Substitutions in a nanobody against a DUF1659 protein

The target is a DUF1659 domain-containing protein from Sphingomonadales, and the sequence shown may be one domain of it. The binding site combines its N-terminal tail and first strand with one face of a helix.

Target sequence: MSELSFKIGAFNAETRAVSVTFTSGEIVHKRDVNAVLKADGSYDKTATKARVEEVAMGVAHKIDAGVITAAPADPAPSDD

Starting nanobody (VHH) sequence: QVQLVESGGGSVQAGGSLRLSCAASGNTSSLHAMGWFRQGPGKEREGVASIFRTSGVAYYTDSVKGRFTISQDNAKNTIYLQMNSLKPEDTAMYFCAGGRREGIISTEPRNFAYWGRGTQVTVSS

Computed backbone of the complex, before any changes:
Amino acid sequence: MSELSFKIGAFNAETRAVSVTFTSGEIVHKRDVNAVLKADGSYDKTATKARVEEVAMGVAHKIDAGVITAAPADPAPSDD
Amino acid sequence: QVQLVESGGGSVQAGGSLRLSCAASGNTSSLHAMGWFRQGPGKEREGVASIFRTSGVAYYTDSVKGRFTISQDNAKNTIYLQMNSLKPEDTAMYFCAGGRREGIISTEPRNFAYWGRGTQVTVSS
């Protein structure tokens, strides 16, 4: 891949996670990433961004290996 | 506006080492990533390594993995490229680059807004 972008959504206090969307060409991969919390339990935006950057390197590797791919353009018809 | 100044280039024999530095000045708060690119004789400019300023997470092109290490010292607004086990094919002009976009990993020069003037690395057999 020549480019991977990601966007971090809002912190969800019930799941203690952020929703992240990764995009590379036609590939759109969405996943939750566990947030990093401060000692008092509050959301640490900077440390969570750093964790998402580490996750992004893993996503880039999986795209290069063909584990994460774009959705098919036309689904195969079923027999019934 | 950001200025990038590379240093540390030179000539070495194959198997040798060099360490490049790139100091950033100006509105450095706008930088979210920094990286190294190179352009060899008769070749297009290619990405070598990049680093996220927030995490220090680094990305490398396959041809340099295990031989080159990018690092940063954010207190000095400086990145480094430690180049070990140099080969003649590493001969190139090496450029420091700075990216303003958050949340992007790229080997494409178009995604980097700021560029240094380059430093020459020459590896002889």
């Amino acid at each position: 891949m020549s480019e991977l972008s990601f966007k971090i959504g809002a912190f969800n206090a019930e799941t203690r996670a952020v929703s992240v969307t990764f995009t590379s060409g036609e590939i759109v991969h969405k996943r939750d990433v566990n947030a990093v919390l401060k000692a008092d339990g509050s959301y640490d935006k900077t440390a969570t961004k750093a964790r998402v950057e580490e996750v992004a390197m893993g996503v880039a590797h999986k795209i290069d290996a063909g584990v994460i791919t774009a959705a098919p353009a036309d689904p195969a018809p079923s027999d019934d | 506006q950001v200025q990038l100044v590379e240093s540390g280039g030179g000539s070495v024999q194959a198997g040798g080492s060099l360490r490049l530095s790139c100091a950033a000045s100006g509105n450095t708060s706008s930088l979210h990533a920094m990286g190294w690119f190179r352009q060899g004789p008769g070749k297009e400019r290619e990405g070598v390594a990049s680093i996220f300023r927030t995490s220090g997470v680094a990305y490398y092109t396959d041809s340099v993995k295990g031989r080159f290490t990018i690092s940063q010292d954010n207190a000095k607004n400086t990145i480094y490229l430690q180049m070990n086990s140099l080969k003649p094919e590493d001969t190139a002009m090496y450029f420091c680059a700075g990216g303003r976009r958050e949340g992007i990993i790229s080997t494409e020069p178009r995604n980097f807004a700021y560029w240094g003037r380059g430093t020459q690395v020459t590896v002889s057999s």

Numbering runs sequentially along each chain and follows no antibody scheme. At the start, the binder's CDR2 lies against the target helix around Ala50, Glu53 and Met57, while CDR3 runs alongside target Ser2 to Phe6. All structures and binding outcomes here are predictions, with no affinity measurements behind them. Each step makes one substitution in the baseline, the best design so far.

1. Binder Tyr59, in CDR2, rests against target Met57. What does Y59R do? Result: Predicted affinity falls. Arginine keeps the Met57 contact, reaches target Met1 and forms a salt bridge with target Asp64, but CDR3 loses hydrogen bonds to target Ser2. That loss may outweigh the new charge pair.

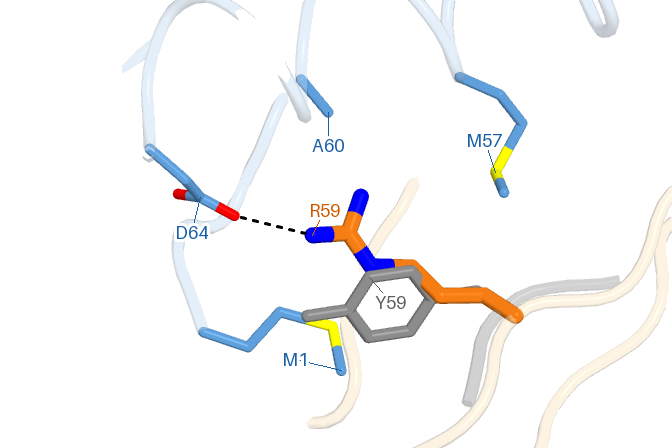
Y59R, with the old side chain gray, the new one orange, and target Met1, Met57, Ala60 and Asp64 blue. Here and below, any dashes link polar atoms that lie close in one sampled model; the text goes by what most predictions agree on, which may be fewer bonds.

2. Binder Gly103, in CDR3, shares a backbone hydrogen bond with target Phe6. How does G103T fare? Result: It is predicted to destabilize the complex greatly. Threonine keeps the bond and packs against Phe6, while binder Tyr59 loses contact with target Met57. A side chain that branches so near the backbone may strain the loop.

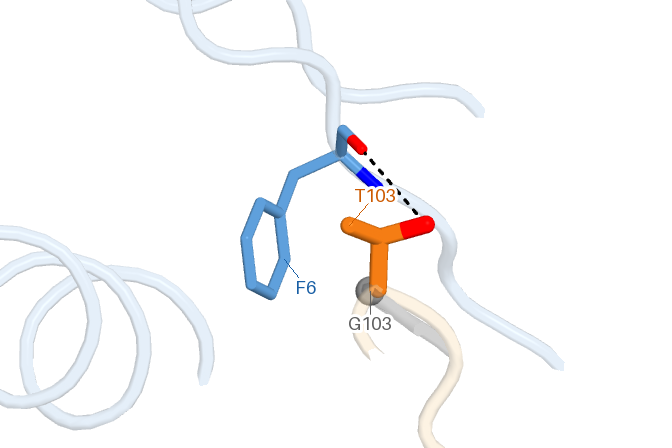
G103T beside target Phe6.

3. Binder Ile105 bonds to the backbone of target Leu4 and nestles among Leu4, Ala56 and Met57. What follows from I105H? Result: Predicted binding is sharply reduced. The variant cannot be placed reliably on the target, so its contacts are unknown. A polar ring probably suits this hydrophobic patch between strand and helix poorly.

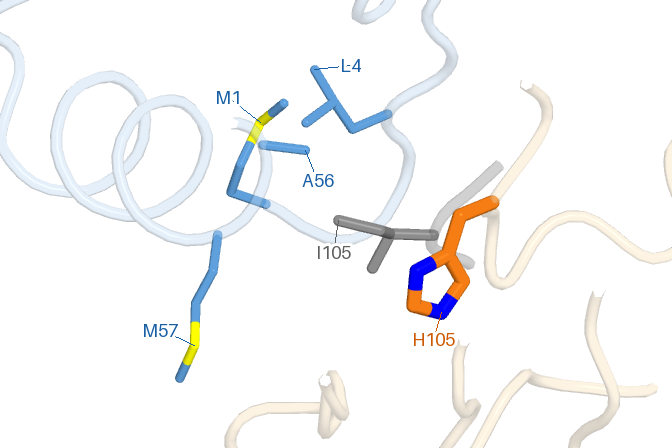
I105H with target Met1, Leu4, Ala56 and Met57.

4. Binder Arg101, in CDR3, only grazes target Glu3. Does R101D matter? Result: Predicted affinity decreases. Aspartate finds no lasting contact, and binder Ile104 and Ile105 lose their packing against target Glu3 and Leu4, respectively. Reversing the charge near an acidic target residue may shift the loop.

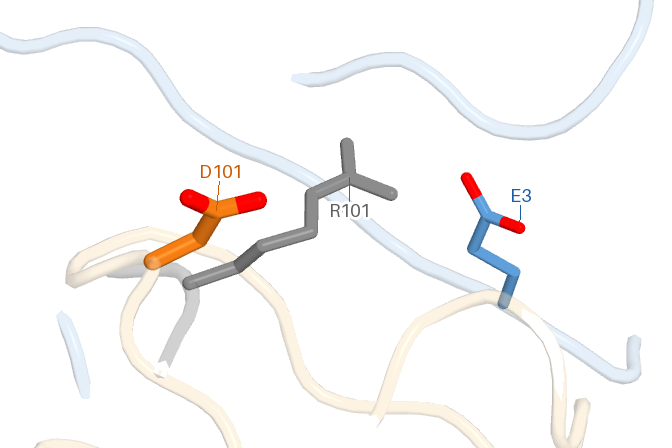
R101D and target Glu3.

5. Binder Glu108, in CDR3, lies against target Ser2 and hydrogen-bonds to it. What is the effect of E108K? Result: The substitution is expected to enhance affinity, and it joins the baseline. Lysine only brushes target Glu3. Binder Ser106 gains a hydrogen bond to Glu3, although it and Thr107 each lose one to the target's Ser2 backbone. A more favorable charge near Glu3 is the likely benefit.

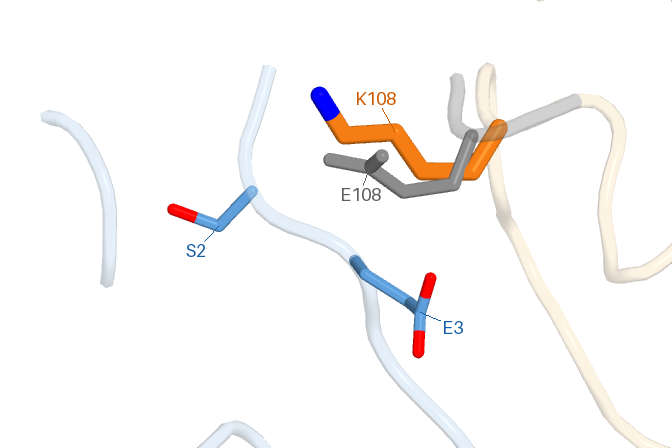
E108K with target Ser2 and Glu3.

6. Binder Arg110, in CDR3, forms a salt bridge with target Glu3. What happens with R110P? Result: Predicted affinity falls steeply. Proline makes no persistent contact with the target. Losing the charge pair is a likely cost, and proline's rigid backbone may also distort the loop.

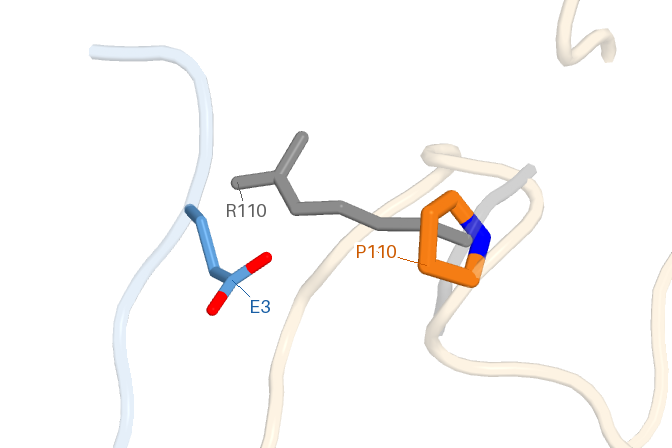
R110P and target Glu3.

7. Binder Ser55, in CDR2, sits against target Ala50 and Glu53, bonding to Glu53 through both backbone and side chain. How does S55R compare? Result: Predicted binding is greatly reduced. No dependable bound arrangement emerges, so the cause is uncertain. Arginine could in principle pair with a glutamate, but it is probably too large for a position so close to the helix.

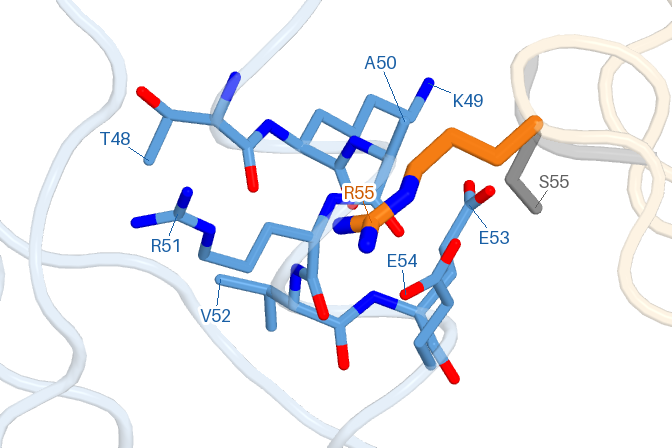
S55R, laid onto the earlier design's pose, with target residues Thr48 to Glu54.

8. Binder Thr28, in CDR1, has no stable contact with the target. What does T28V change? Result: Predicted binding is essentially unchanged, and the baseline keeps threonine. Valine does not engage the target either, as might be expected of a similarly sized residue away from the interface.

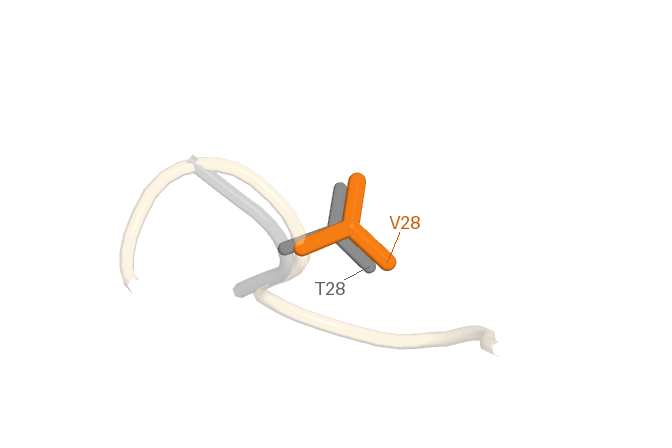
T28V, with no target residue close enough to draw.

9. Binder Thr54, in CDR2, packs against target Lys49 and Ala50. What comes of T54F? Result: It is predicted to destabilize the complex markedly. The ring only skims target Ala50 and Glu54. Binder His32 loses a hydrogen bond to target Lys49, binder Phe52 leaves target Phe6, and the binder's Ser55 backbone releases target Glu53. The ring may displace CDR2 without finding good packing in return.

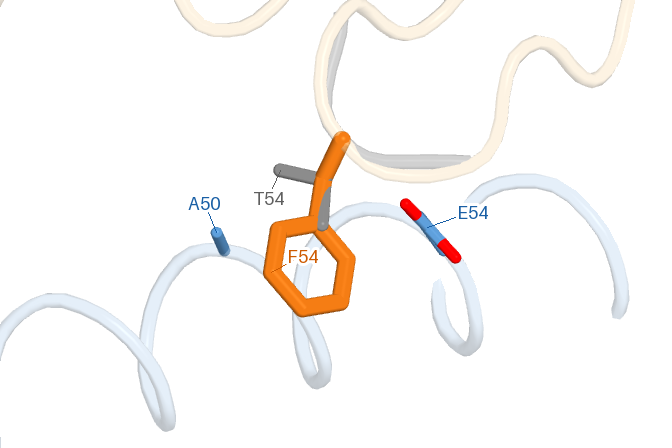
T54F, with the old binder laid onto the new pose, beside target Ala50 and Glu54.

10. Binder Ile104 lightly touches the target strand from Glu3 to Phe6. How does I104M fare? Result: Predicted affinity decreases. Methionine packs against target Glu3 and Ser5, so the contacts alone do not explain the decline. Its flexible chain may cost more to hold in place.

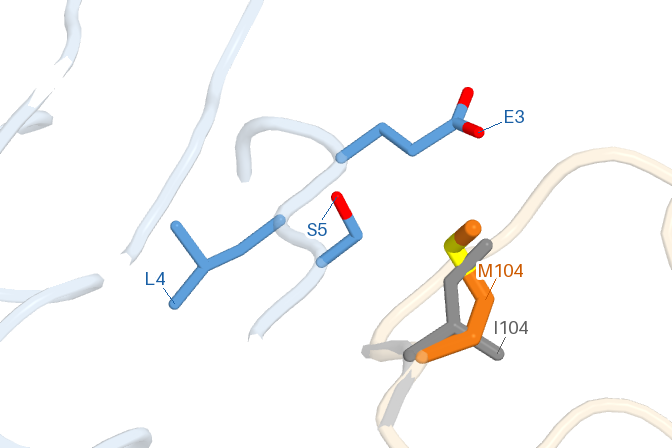
I104M with target Glu3, Leu4 and Ser5.

11. Binder Gly103 still meets target Phe6 through a backbone hydrogen bond. What does G103N do? Result: Predicted affinity rises, and the baseline now carries G103N along with E108K. Asparagine keeps the bond, packs against Phe6 and hydrogen-bonds to target Lys49. Binder Tyr59 gains contacts with target Met1, Ala60 and Asp64, while some others lapse, including the bond from binder His32 to Lys49. Unlike threonine, asparagine branches farther from the backbone, which may let it reach Lys49 without straining the loop.

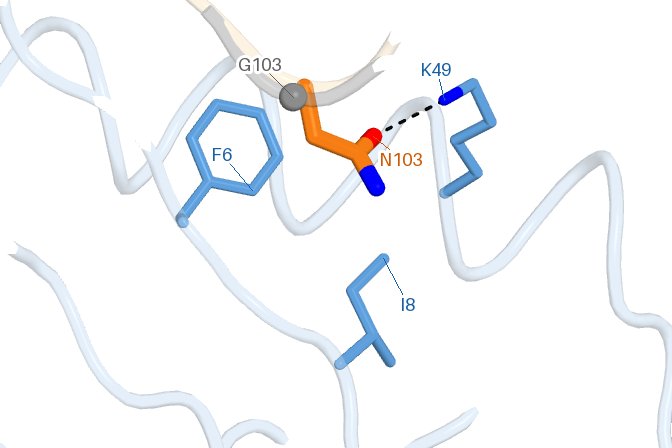
G103N with target Phe6, Ile8 and Lys49.

12. Binder Asn103 now engages both Phe6 and Lys49 of the target. What follows from N103W? Result: The substitution is expected to reduce affinity severely. Tryptophan retains the backbone bond and lies against target Phe6, Ile8 and Lys49, but the hydrogen bond to Lys49 is gone. Broader contact apparently cannot replace a compact polar fit.

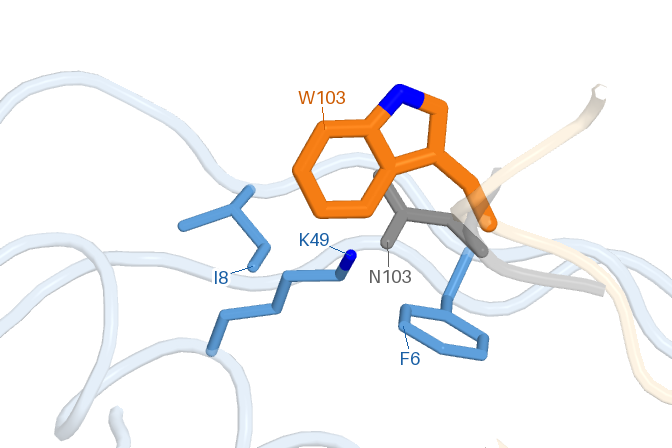
N103W with target Phe6, Ile8 and Lys49.

13. In this baseline, binder Thr54 makes only glancing contact with target Thr46, Ala50 and Glu53. What is the effect of T54Y? Result: Predicted affinity holds about level, and threonine stays. Tyrosine settles against Thr46 and Ala50, perhaps offsetting the lost bond from the binder's Ser55 backbone to Glu53. Phenylalanine found no such packing, but the baselines differ, so the hydroxyl alone cannot be credited.

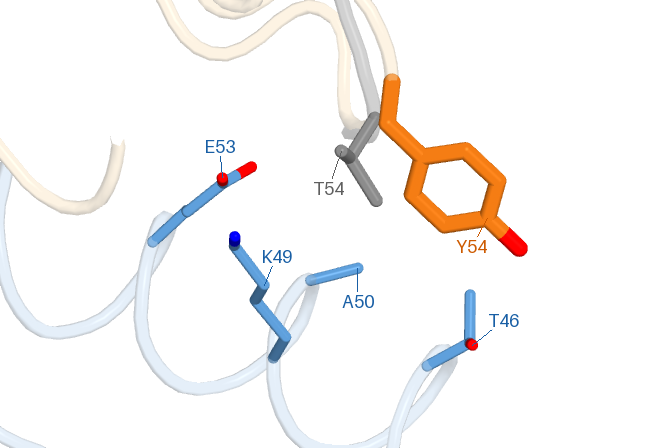
T54Y with target Thr46, Lys49, Ala50 and Glu53.

14. Binder Ile104 now rests on target Glu3 and Ser5. What happens with I104T? Result: Predicted binding is much reduced. Threonine keeps only the Glu3 contact. Binder Arg101 gains a salt bridge to Glu3, but hydrogen bonds from CDR2 to target Glu53 and Met1 are lost. A smaller, polar side chain may cover the strand too poorly.

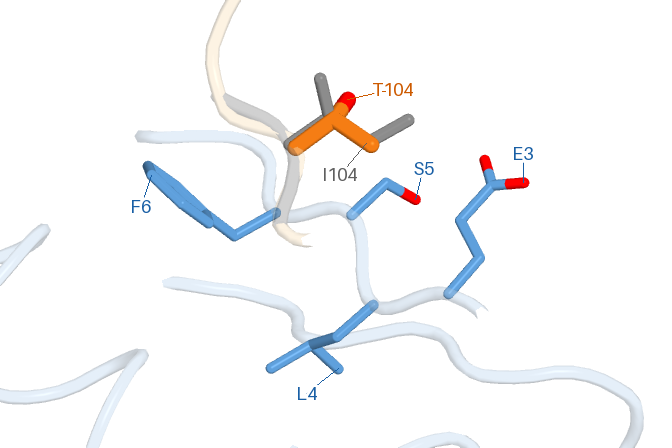
I104T with target Glu3, Leu4, Ser5 and Phe6.

15. From the same binder Ile104, against target Glu3 and Ser5, how does I104Y compare? Result: Predicted affinity falls sharply. Tyrosine touches both residues and adds a hydrogen bond to Glu3, yet binder Ser55 loses part of its hold on target Glu53, and binder Tyr59 its bond to target Met1. Accommodating the ring may shift the binder at CDR2's expense.

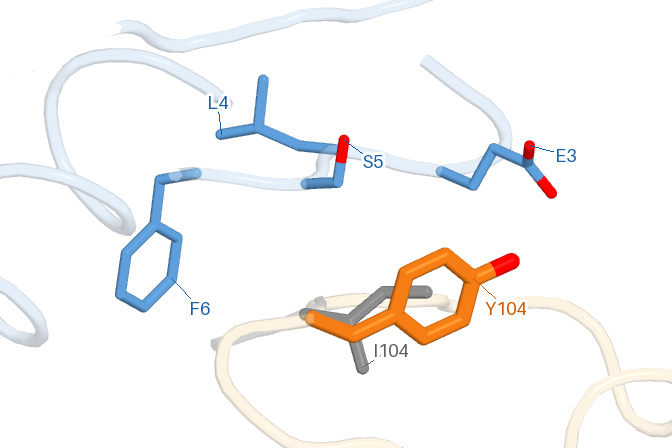
I104Y beside target residues Glu3 to Phe6.

16. Binder Ser106 hydrogen-bonds to the backbone of target Ser2. What does S106D do? Result: It is predicted to destabilize the complex substantially. Aspartate loses that bond and sits close against target Glu3, and CDR2 again gives up hydrogen bonds to target Glu53 and Met1. Repulsion between the acids probably dominates, despite a new salt bridge from binder Arg101 to Glu3.

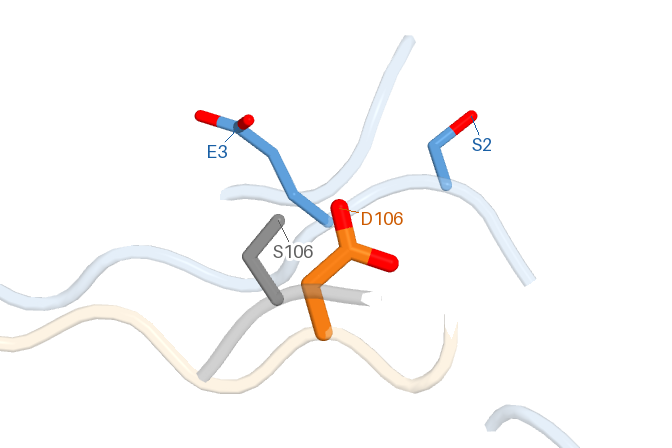
S106D with target Ser2 and Glu3.

17. Binder Ile104 remains packed against target Glu3 and Ser5. What comes of I104L? Result: Predicted binding is about unchanged, so isoleucine stays. Leucine keeps the Ser5 contact, though Glu3 loses both this packing and its salt bridge with binder Arg110. Among the replacements tried here, leucine is closest to isoleucine as a compact, branched hydrocarbon, which may explain the tolerance.

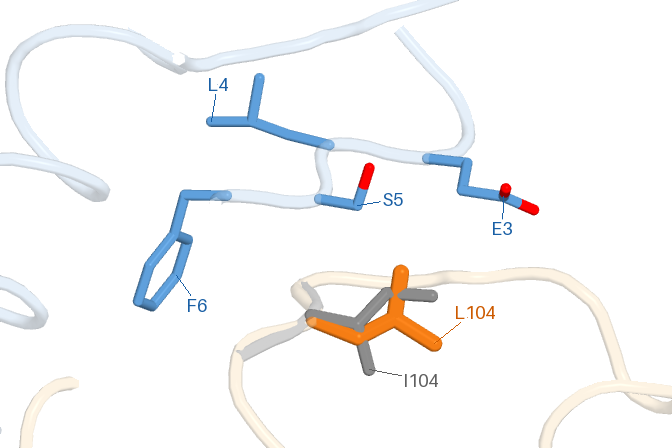
I104L with target Glu3, Leu4, Ser5 and Phe6.

18. Binder Ser55 still touches target Ala50 and hydrogen-bonds to target Glu53. How does S55T fare? Result: Predicted affinity hardly moves, and the baseline keeps serine. Threonine retains a hydrogen bond to Glu53 and adds packing against target Lys49, but lacks the backbone bond. Binder Tyr59 loses contact with target Met1 and Ala60, while other contacts form elsewhere. A small hydroxyl side chain seems to fit, with gains and losses roughly cancelling.

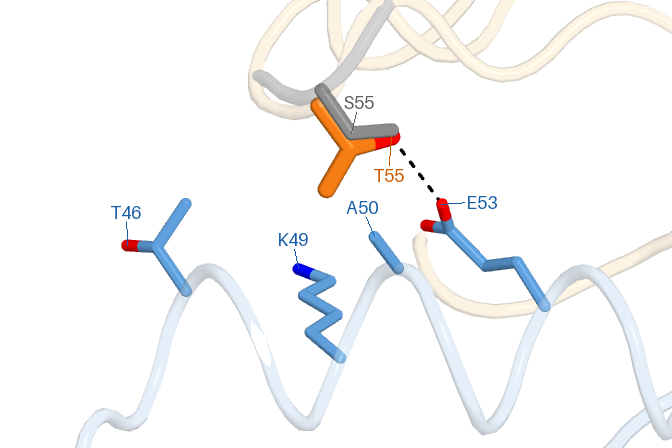
S55T, with the old binder laid onto the new pose, beside target Thr46, Lys49, Ala50 and Glu53.

The best design carries E108K and G103N. Its predicted binding is greatly improved over the start, and its interface is modelled with confidence.

Final sequence: QVQLVESGGGSVQAGGSLRLSCAASGNTSSLHAMGWFRQGPGKEREGVASIFRTSGVAYYTDSVKGRFTISQDNAKNTIYLQMNSLKPEDTAMYFCAGGRRENIISTKPRNFAYWGRGTQVTVSS

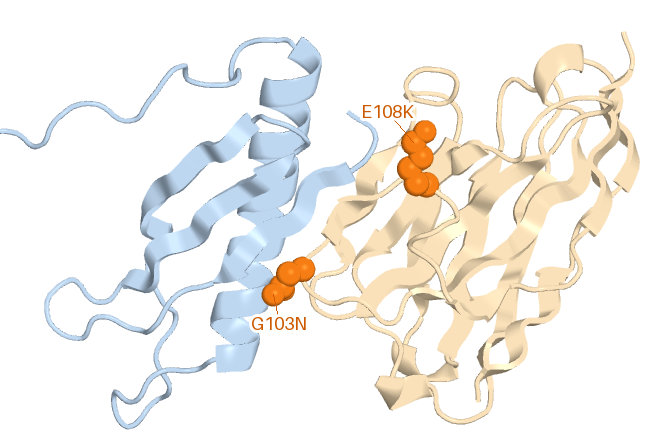
The whole final complex, with the target pale blue, the binder pale orange and the side chains from G103N and E108K as orange spheres.

The predictions favor a binder whose CDR3 pairs with the target's N-terminal backbone, joining binder positions 103, 105 and 107 to target Phe6, Leu4 and Ser2. At 103 they prefer asparagine, which also reaches target Lys49, the salt-bridge partner of binder Glu102. Position 104 suits isoleucine or leucine, and 105 suits hydrophobic isoleucine against target Leu4 and Ala56. Around target Glu3, they favor neutral or positive binder residues: Arg101, Ser106, Lys108 and Arg110.

Along the helix, the predictions favor serine or threonine at binder position 55 for bonding to target Glu53, and tyrosine over arginine at 59, beside target Met57 and Asp64. Binder Phe52 and Val57 supply further packing, though no step tests them.

The changes to avoid, by these predictions, are acids near target Glu3 and, in the binder, histidine at 105, proline at 110, arginine at 55, phenylalanine at 54, threonine or tryptophan at 103, and methionine, threonine or tyrosine at 104. An added local contact often fails to raise predicted affinity when hydrogen bonds elsewhere in the interface are lost.